The target is an F-box associated domain-containing protein from Brassica.

Target sequence: MNCLCVVENVIYACFKSSGLMWFDTKLKLWRRLVDSDGKVIFYSFNAEKMAEYEGKLAVFWSQINTDHALMKMDIRCRMIALDRVGEEIRGKMSGLVLWPHVRMTLL

Starting minibinder sequence: QRFKRSPSTIWRLIERIAKRQGGAKKSVKKMVFKLAIALQGGKSLAEVVKQMEEEASGEDLETVLHIFQLLLADLMQ

Computed backbone of the complex, before any changes:
Amino acid sequence: MNCLCVVENVIYACFKSSGLMWFDTKLKLWRRLVDSDGKVIFYSFNAEKMAEYEGKLAVFWSQINTDHALMKMDIRCRMIALDRVGEEIRGKMSGLVLWPHVRMTLL
Amino acid sequence: QRFKRSPSTIWRLIERIAKRQGGAKKSVKKMVFKLAIALQGGKSLAEVVKQMEEEASGEDLETVLHIFQLLLADLMQ
């Protein structure tokens, strides 16, 4: 498990093998966060941190810059809108993958 | 969606849940207990989950979270 976040009293977690999930307190189990079509929204392999922003889930990961000579890390963010439909929670990505350009040199 | 339980009741529930999960280290059970007491004492769920992330070892975090969530599900019934 990589990271956790709470949005409106629901716990969201990124699991290495299972991806982005939320805990269903009625069923007492983790359920995968899917979009309105039932497709998995995000793969946890990359997720390093999550945060709540105005009722949405912000998911952060790092990507190695394609310029190998510098060995730099770009920070990426994806916003996921959350909607409760019946007893399920569904997500919707904001449509943008690239956020403000931020680099870190890893050592 | 409030609960108030004595500490001994909370510990007993944690022990029962941990047994059903195949056992758990005492350090894991103590962490879940600490977090439940903090939540009952007025910390928000977000604050308690942040504390869990900061204080649990990487290898224990998933187990702590799972038992904690099962405990909350029982307490909120």

Every structure and outcome here is computed, and none comes from a binding measurement.

Step 1. How does the starting binder fare with Ala46→Val in helix 3 and Leu61→Phe and Glu62→His in helix 4?

Prediction: It ranks lower, so the start remains the running best. Originally, Ala46 grazes the target's Val6, Leu61 rests against its Met1, and Glu62 meets its Met1 and Phe15. The variant cannot be placed reliably on the target, leaving its new contacts unknown. A branched side chain and two rings may crowd the interface, but no single edit can be blamed.

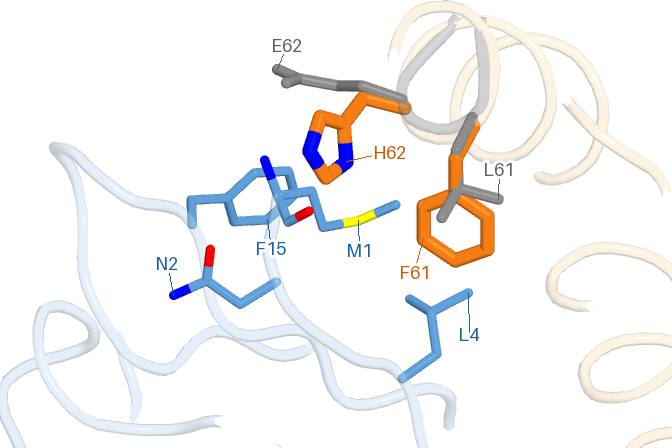
Glu62→His and Leu61→Phe, overlaid on the earlier pose near the target's Met1, Leu4 and Phe15, with old side chains gray, new ones orange and target residues blue. In every panel, a dashed line is a polar contact in that particular model; the discussion ignores those that don't recur across predictions.

Step 2. What follows from Met52→Ala in helix 3 and Leu65→Val in helix 4?

Prediction: The pair is computed to be unfavorable. Met52 only brushes the target's Leu4, whereas Leu65 sits among its hydrophobic Met1, Leu4, Ile11 and Trp30. Shortening both side chains could leave a gap near Leu4, though the modelled complex is too uncertain to show one or to separate the edits.

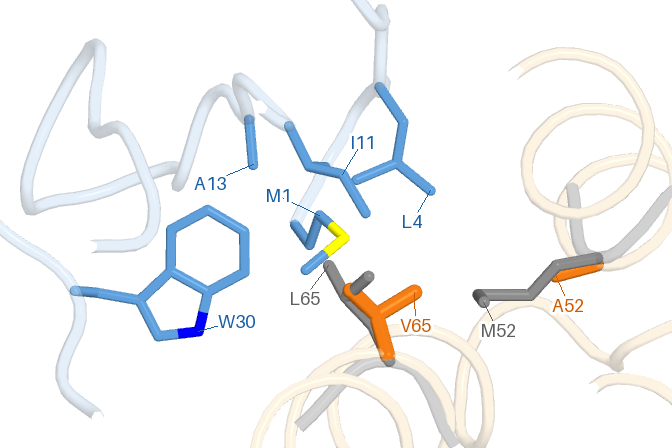
Leu65→Val and Met52→Ala beside the target's Met1, Leu4, Ile11 and Trp30.

Step 3. How do Ala73→Glu and Asp74→Asn, late in helix 4, affect the design?

Prediction: It ranks lower. In the running best, Ala73 lies against the target's Lys28, and Asp74 forms a salt bridge with that lysine. The edits move the negative charge back one position and enlarge a small contact residue. No dependable pose results, suggesting that an acid merely being near Lys28 is not enough.

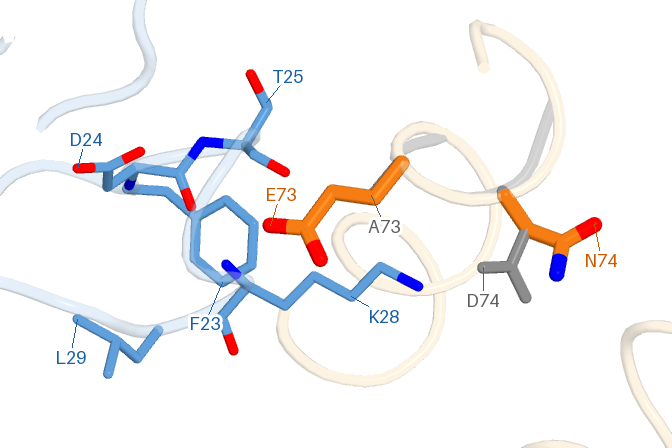
Ala73→Glu and Asp74→Asn, overlaid on the earlier pose near the target's Phe23, Thr25 and Lys28.

Step 4. What happens when Ala46→Val is combined with Glu62→Gln and Leu70→Tyr in helix 4?

Prediction: The combination is computed to be unfavorable. Ala46 lightly touches the target's Val6, Glu62 lies against its Met1 and Phe15, and Leu70 skims its Phe23 and Lys28. The edits remove a charge and add bulk at two marginal contacts. With the variant's placement unresolved, the contacts do not explain the loss.

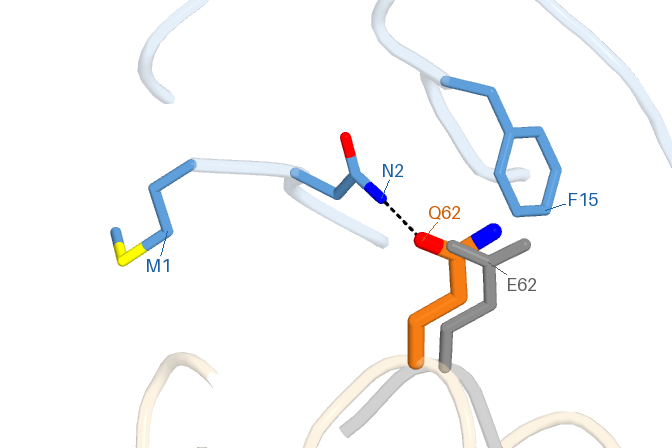
Glu62→Gln next to the target's Met1, Asn2 and Phe15.

Step 5. Where does the design rank with Leu70→Asp and, in the terminal loop, Gln77→Ala?

Prediction: Lower than the running best. Both original residues just reach the target's Lys28, and Leu70 also grazes its Phe23. Aspartate could in principle pair with the lysine, but it is a poor partner for an aromatic ring and tends to weaken helices. Either drawback is conjecture, since the variant has no trustworthy pose.

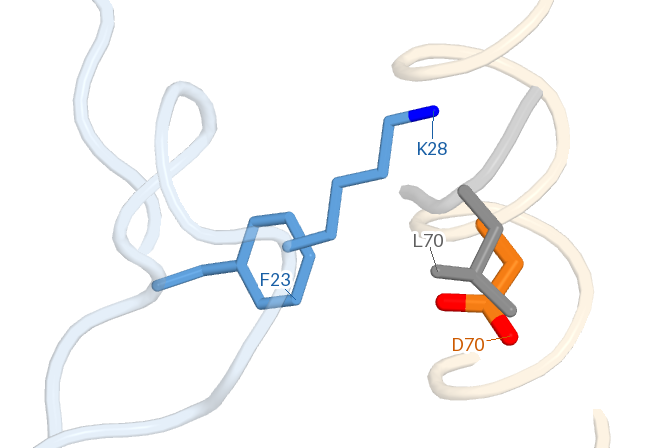
Leu70→Asp near the target's Phe23 and Lys28.

Step 6. What do Met52→Ile, Leu61→Ala and Ala73→Gly do together?

Prediction: They are computed to be unfavorable, and the binder's position becomes uncertain. Beforehand, Met52 skims the target's Leu4, Leu61 meets its Met1, and Ala73 meets its Lys28. Trimming Leu61 and Ala73 removes nonpolar surface from both ends of helix 4, and glycine may also loosen the helix.

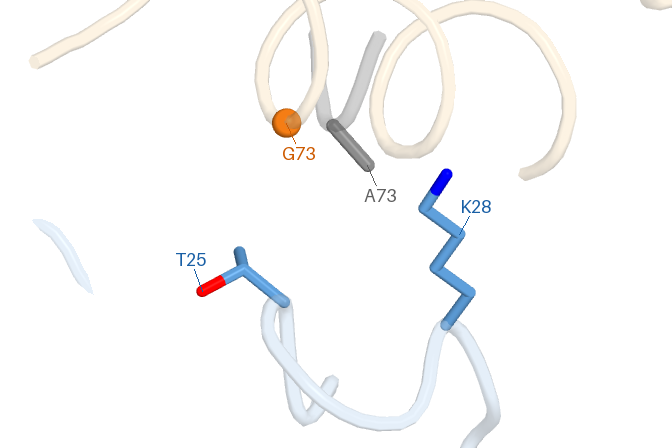
Ala73→Gly near the target's Thr25 and Lys28.

Step 7. How does the binder respond to Ala46→Asn and Leu70→Asn?

Prediction: This variant ranks lower. The original side chains make only glancing contacts, Ala46 with the target's Val6 and Leu70 with its Phe23 and Lys28. No reliable arrangement emerges for the asparagines. Short polar amides plausibly suit these largely nonpolar surfaces poorly, and asparagine supports a helix less well than either residue it replaces.

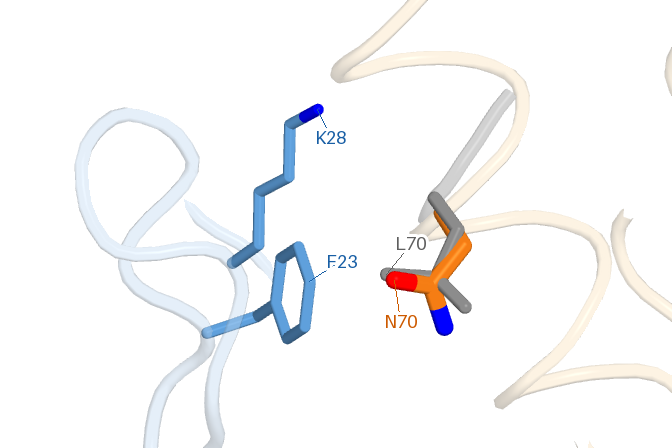
Leu70→Asn beside the target's Phe23 and Lys28.

Step 8. What is the effect of Leu65→Met and Gln69→Leu, one turn apart in helix 4?

Prediction: The effect is computed to be unfavorable. Leu65 nestles among the target's Met1, Leu4, Ile11 and Trp30, while Gln69 lies on its Ile11 and Phe23. Both replacements are hydrophobic, like the patch they face, yet the complex cannot be modelled with confidence. Shape may matter here as much as hydrophobicity.

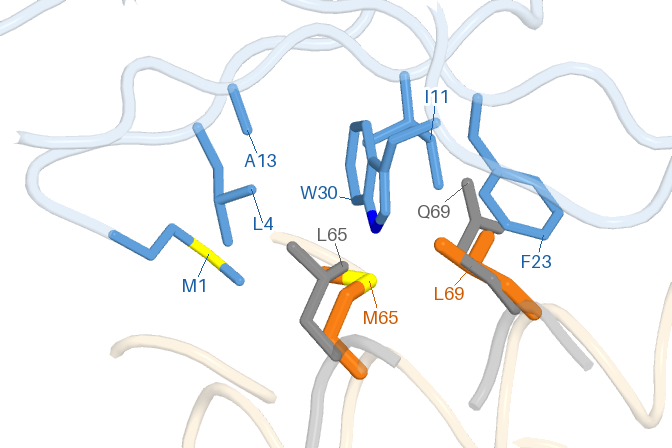
Leu65→Met and Gln69→Leu among the target's Leu4, Ile11, Phe23 and Trp30.

Step 9. What comes of Gln1→Met at the binder's N-terminus and His66→Gln in helix 4?

Prediction: The design ranks higher and becomes the running best, carrying both edits forward. His66 only brushes the target's Trp30, but Gln66 forms a hydrogen bond with it. The flexible amide may reach a geometry that the histidine ring cannot. Gln1 has no lasting target contact, and the methionine replacing it just grazes the target's Asn9. The hydrogen bond is the likelier source of the gain, although the edits are not tested separately.

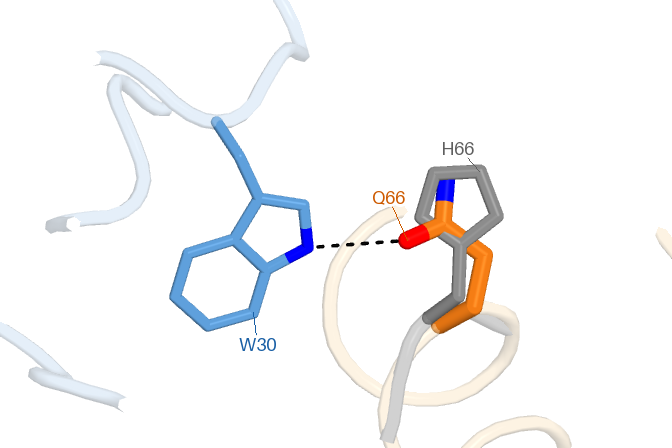
His66→Gln beside the target's Trp30.

Step 10. How do Asp60→Glu, Leu70→Tyr and Asp74→Glu, all in helix 4, compare with the running best?

Prediction: The trio ranks lower. Position 60 makes no persistent target contact with either acid. Tyr70 settles against the target's Lys28, where Leu70 only skims that residue and Phe23. However, Glu74 merely brushes Lys28, and the salt bridge made by Asp74 is gone. The longer side chain may misplace the charge, costing more than the tyrosine contributes.

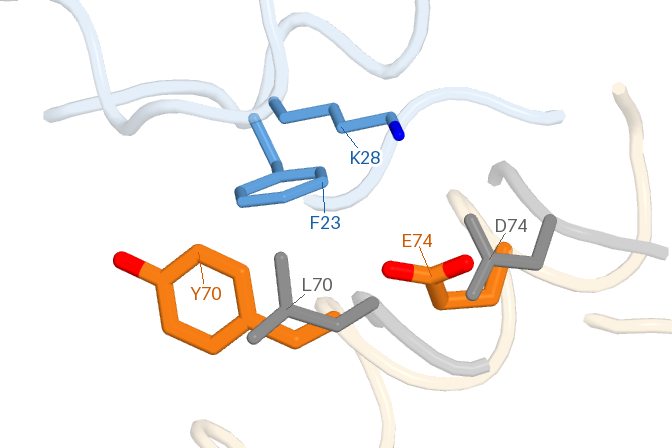
Leu70→Tyr and Asp74→Glu near the target's Phe23 and Lys28.

Step 11. What happens with Leu65→Lys and Leu70→Phe?

Prediction: These edits are computed to be strongly unfavorable. Leu65 occupies the hydrophobic patch formed by the target's Met1, Leu4, Ile11 and Trp30, while Leu70 lightly touches its Phe23 and Lys28. The variant has no credible placement. Burying a lysine's charge in that patch is the more likely problem, though the phenylalanine cannot be cleared.

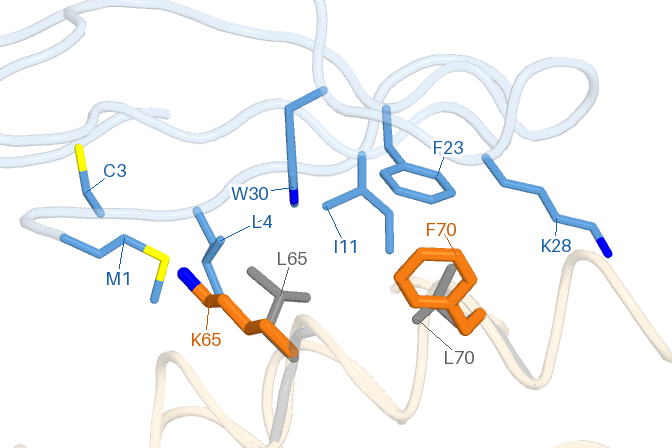
Leu65→Lys and Leu70→Phe, overlaid on the earlier pose near the target's Leu4, Ile11, Phe23, Lys28 and Trp30.

Step 12. How does the design fare with Leu45→Tyr and Glu53→Lys in helix 3?

Prediction: It ranks far lower. Leu45 fits against the target's Val6, Asn9 and Ile11, and Glu53 hydrogen-bonds to the backbone of its Leu4. Tyrosine may be too large for the first site, and lysine cannot accept a hydrogen bond as a carboxylate does. Both anchors may be disturbed, but the new pose is too doubtful to confirm this.

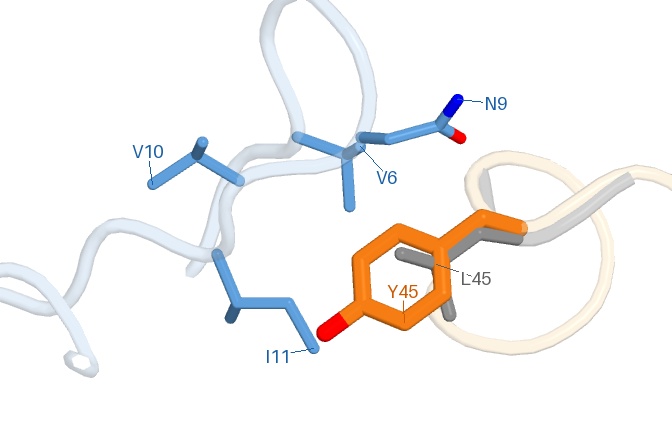
Leu45→Tyr, overlaid on the earlier pose near the target's Val6, Asn9 and Ile11.

Step 13. What results from Leu65→Val, Gln69→Ser and Leu70→Tyr in helix 4?

Prediction: The design ranks far higher, and all three edits enter the running best. Val65 keeps the leucine's contacts with the target's Leu4 and Trp30, gives up its Met1 and Ile11, and gains its Phe15. Ser69 lies against the target's Phe23 and Trp30, where Gln69 meets Ile11 and Phe23. Tyr70 turns glancing contacts with the target's Phe23 and Lys28 into firm ones.

Unedited binder residues gain contacts too: Leu61 with the target's Leu4, Phe68 with its Ile11, and Ala73 with its Phe23. Smaller side chains at 65 and 69 may let the helix settle closer to the target's strands. Val65 also appears in the lower-ranked step 2, and Tyr70 in steps 4 and 10, so their value seems to depend on the accompanying residues.

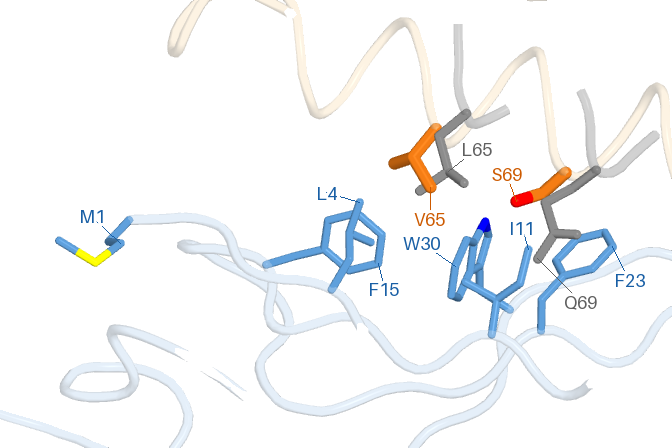
Leu65→Val and Gln69→Ser among the target's Leu4, Phe15, Phe23 and Trp30.

Step 14. What do Val65→Tyr and Ala73→Asp do to the running best?

Prediction: They are computed to be strongly unfavorable. Val65 fits among the target's Leu4, Phe15 and Trp30, and Ala73 sits against its Phe23, Thr25 and Lys28. The variant's pose is unreliable, but a large ring at one snug site and a charge at the other could each push the helix away.

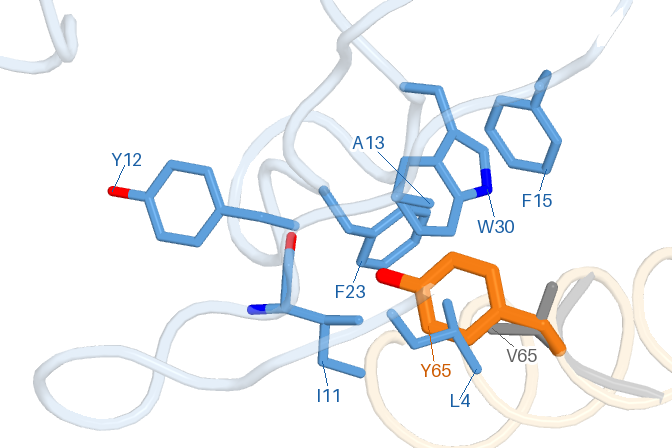
Val65→Tyr, overlaid on the earlier pose near the target's Leu4, Phe15 and Trp30.

Step 15. Where do Leu61→Gln and Ser69→Gly leave the design?

Prediction: It ranks far lower. Leu61 rests on the target's Asn2 and Leu4, while Gln61 only grazes Asn2. Gly69 retains just a faint touch of Ser69's contacts with the target's Phe23 and Trp30. The binder's Tyr70 gains contact with Trp30, but Gln66 loses its hydrogen bond there, and Ala46 and Ala73 lose the target's Val6 and Thr25, respectively. Less nonpolar surface and a more flexible backbone may together unseat the helix.

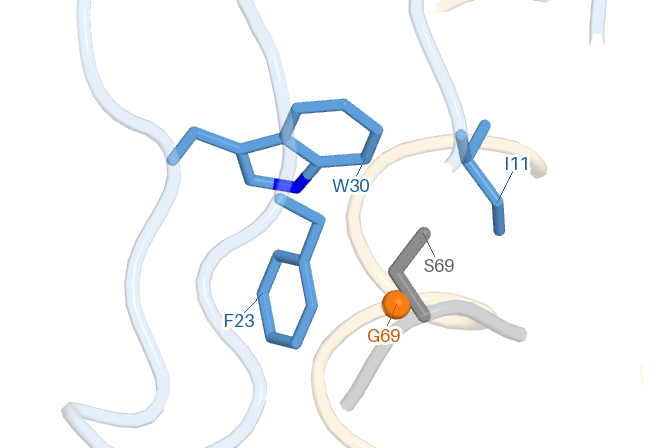
Ser69→Gly near the target's Ile11, Phe23 and Trp30.

Step 16. What is the result of Val49→Thr in helix 3 with Leu61→Phe and Tyr70→Ser in helix 4?

Prediction: The set is computed to be strongly unfavorable. Thr49 keeps the valine's contacts with the target's Leu4, Val6 and Ile11, but brings a hydroxyl into that nonpolar patch. Phe61 adds the target's Cys3 to the leucine's contacts with Asn2 and Leu4. Ser70 only skims the target's Phe23, whereas Tyr70 covers both Phe23 and Lys28.

Elsewhere, the binder's Ser69 gains a hydrogen bond to the target's Trp30 as Gln66 loses its own, and Ala46 and Phe68 part from the target's Val6 and Ile11, respectively. Removing the tyrosine ring and burying a hydroxyl are both plausible costs.

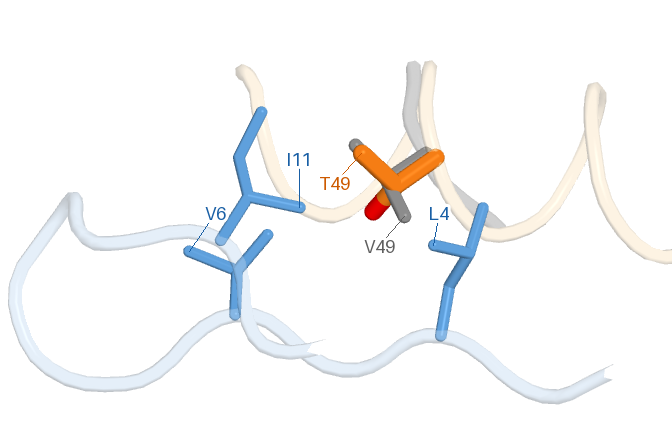
Val49→Thr against the target's Leu4, Val6 and Ile11.

Step 17. How does the binder fare with Val65→Thr, Ala73→Gln and Gln77→Ile?

Prediction: It ranks far lower, with no dependable placement. In the running best, Val65 meets the target's Leu4, Phe15 and Trp30, Ala73 its Phe23, Thr25 and Lys28, and Gln77 its Lys28. Threonine matches valine's shape but is polar, and glutamine may overfill the alanine's space. The isoleucine's part is unclear.

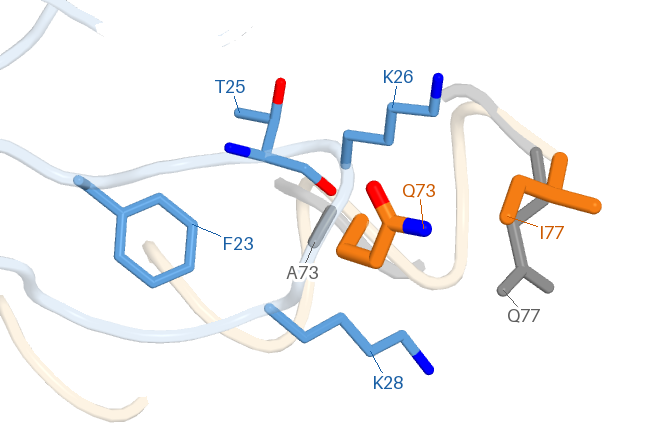
Ala73→Gln and Gln77→Ile, overlaid on the earlier pose near the target's Phe23, Thr25 and Lys28.

The overall best is the design from step 13, carrying Gln1→Met, Leu65→Val, His66→Gln, Gln69→Ser and Leu70→Tyr. It ranks far higher than the start, and its interface is predicted with confidence.

Final sequence: MRFKRSPSTIWRLIERIAKRQGGAKKSVKKMVFKLAIALQGGKSLAEVVKQMEEEASGEDLETVVQIFSYLLADLMQ

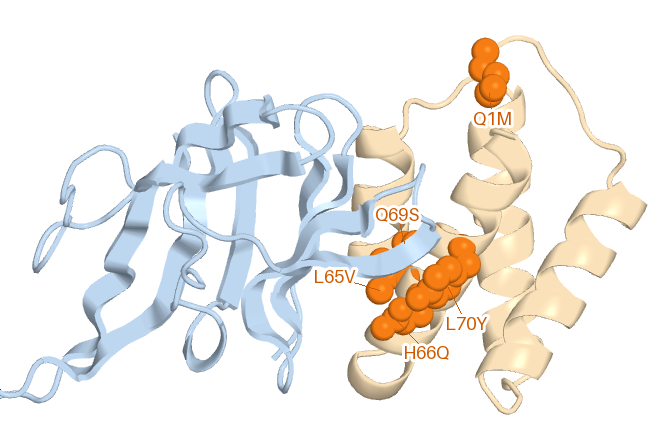
The whole final complex, with the target pale blue, the binder pale orange and side chains that differ from the start as orange spheres.

The predictions favor a binder that covers the target's hydrophobic strand residues with closely fitting side chains. On binder helix 3, that means aliphatic Leu45, Ala46 and Val49 over the target's Leu4, Val6 and Ile11, with Glu53 hydrogen-bonding to the Leu4 backbone. On helix 4, Leu61, Val65 and Phe68 supply nonpolar surface for the target's Leu4, Ile11, Phe15 and Trp30, and Glu62 lies against its Phe15. Small Ser69 and Ala73, together with aromatic Tyr70, suit the area around the target's Phe23. The favored polar partners are Gln66 for the target's Trp30 and Asp74 for its Lys28, which Gln77 also contacts.

The predictions argue against charge, polarity or a large ring at binder position 65, glycine at 69 or 73, larger residues at 73, short polar residues at 70, and edits that disturb the interactions of Glu53 or Asp74. Because every step changes several residues, these preferences are inferences, and the best-supported choice is to keep Val65, Ser69 and Tyr70 together alongside Gln66.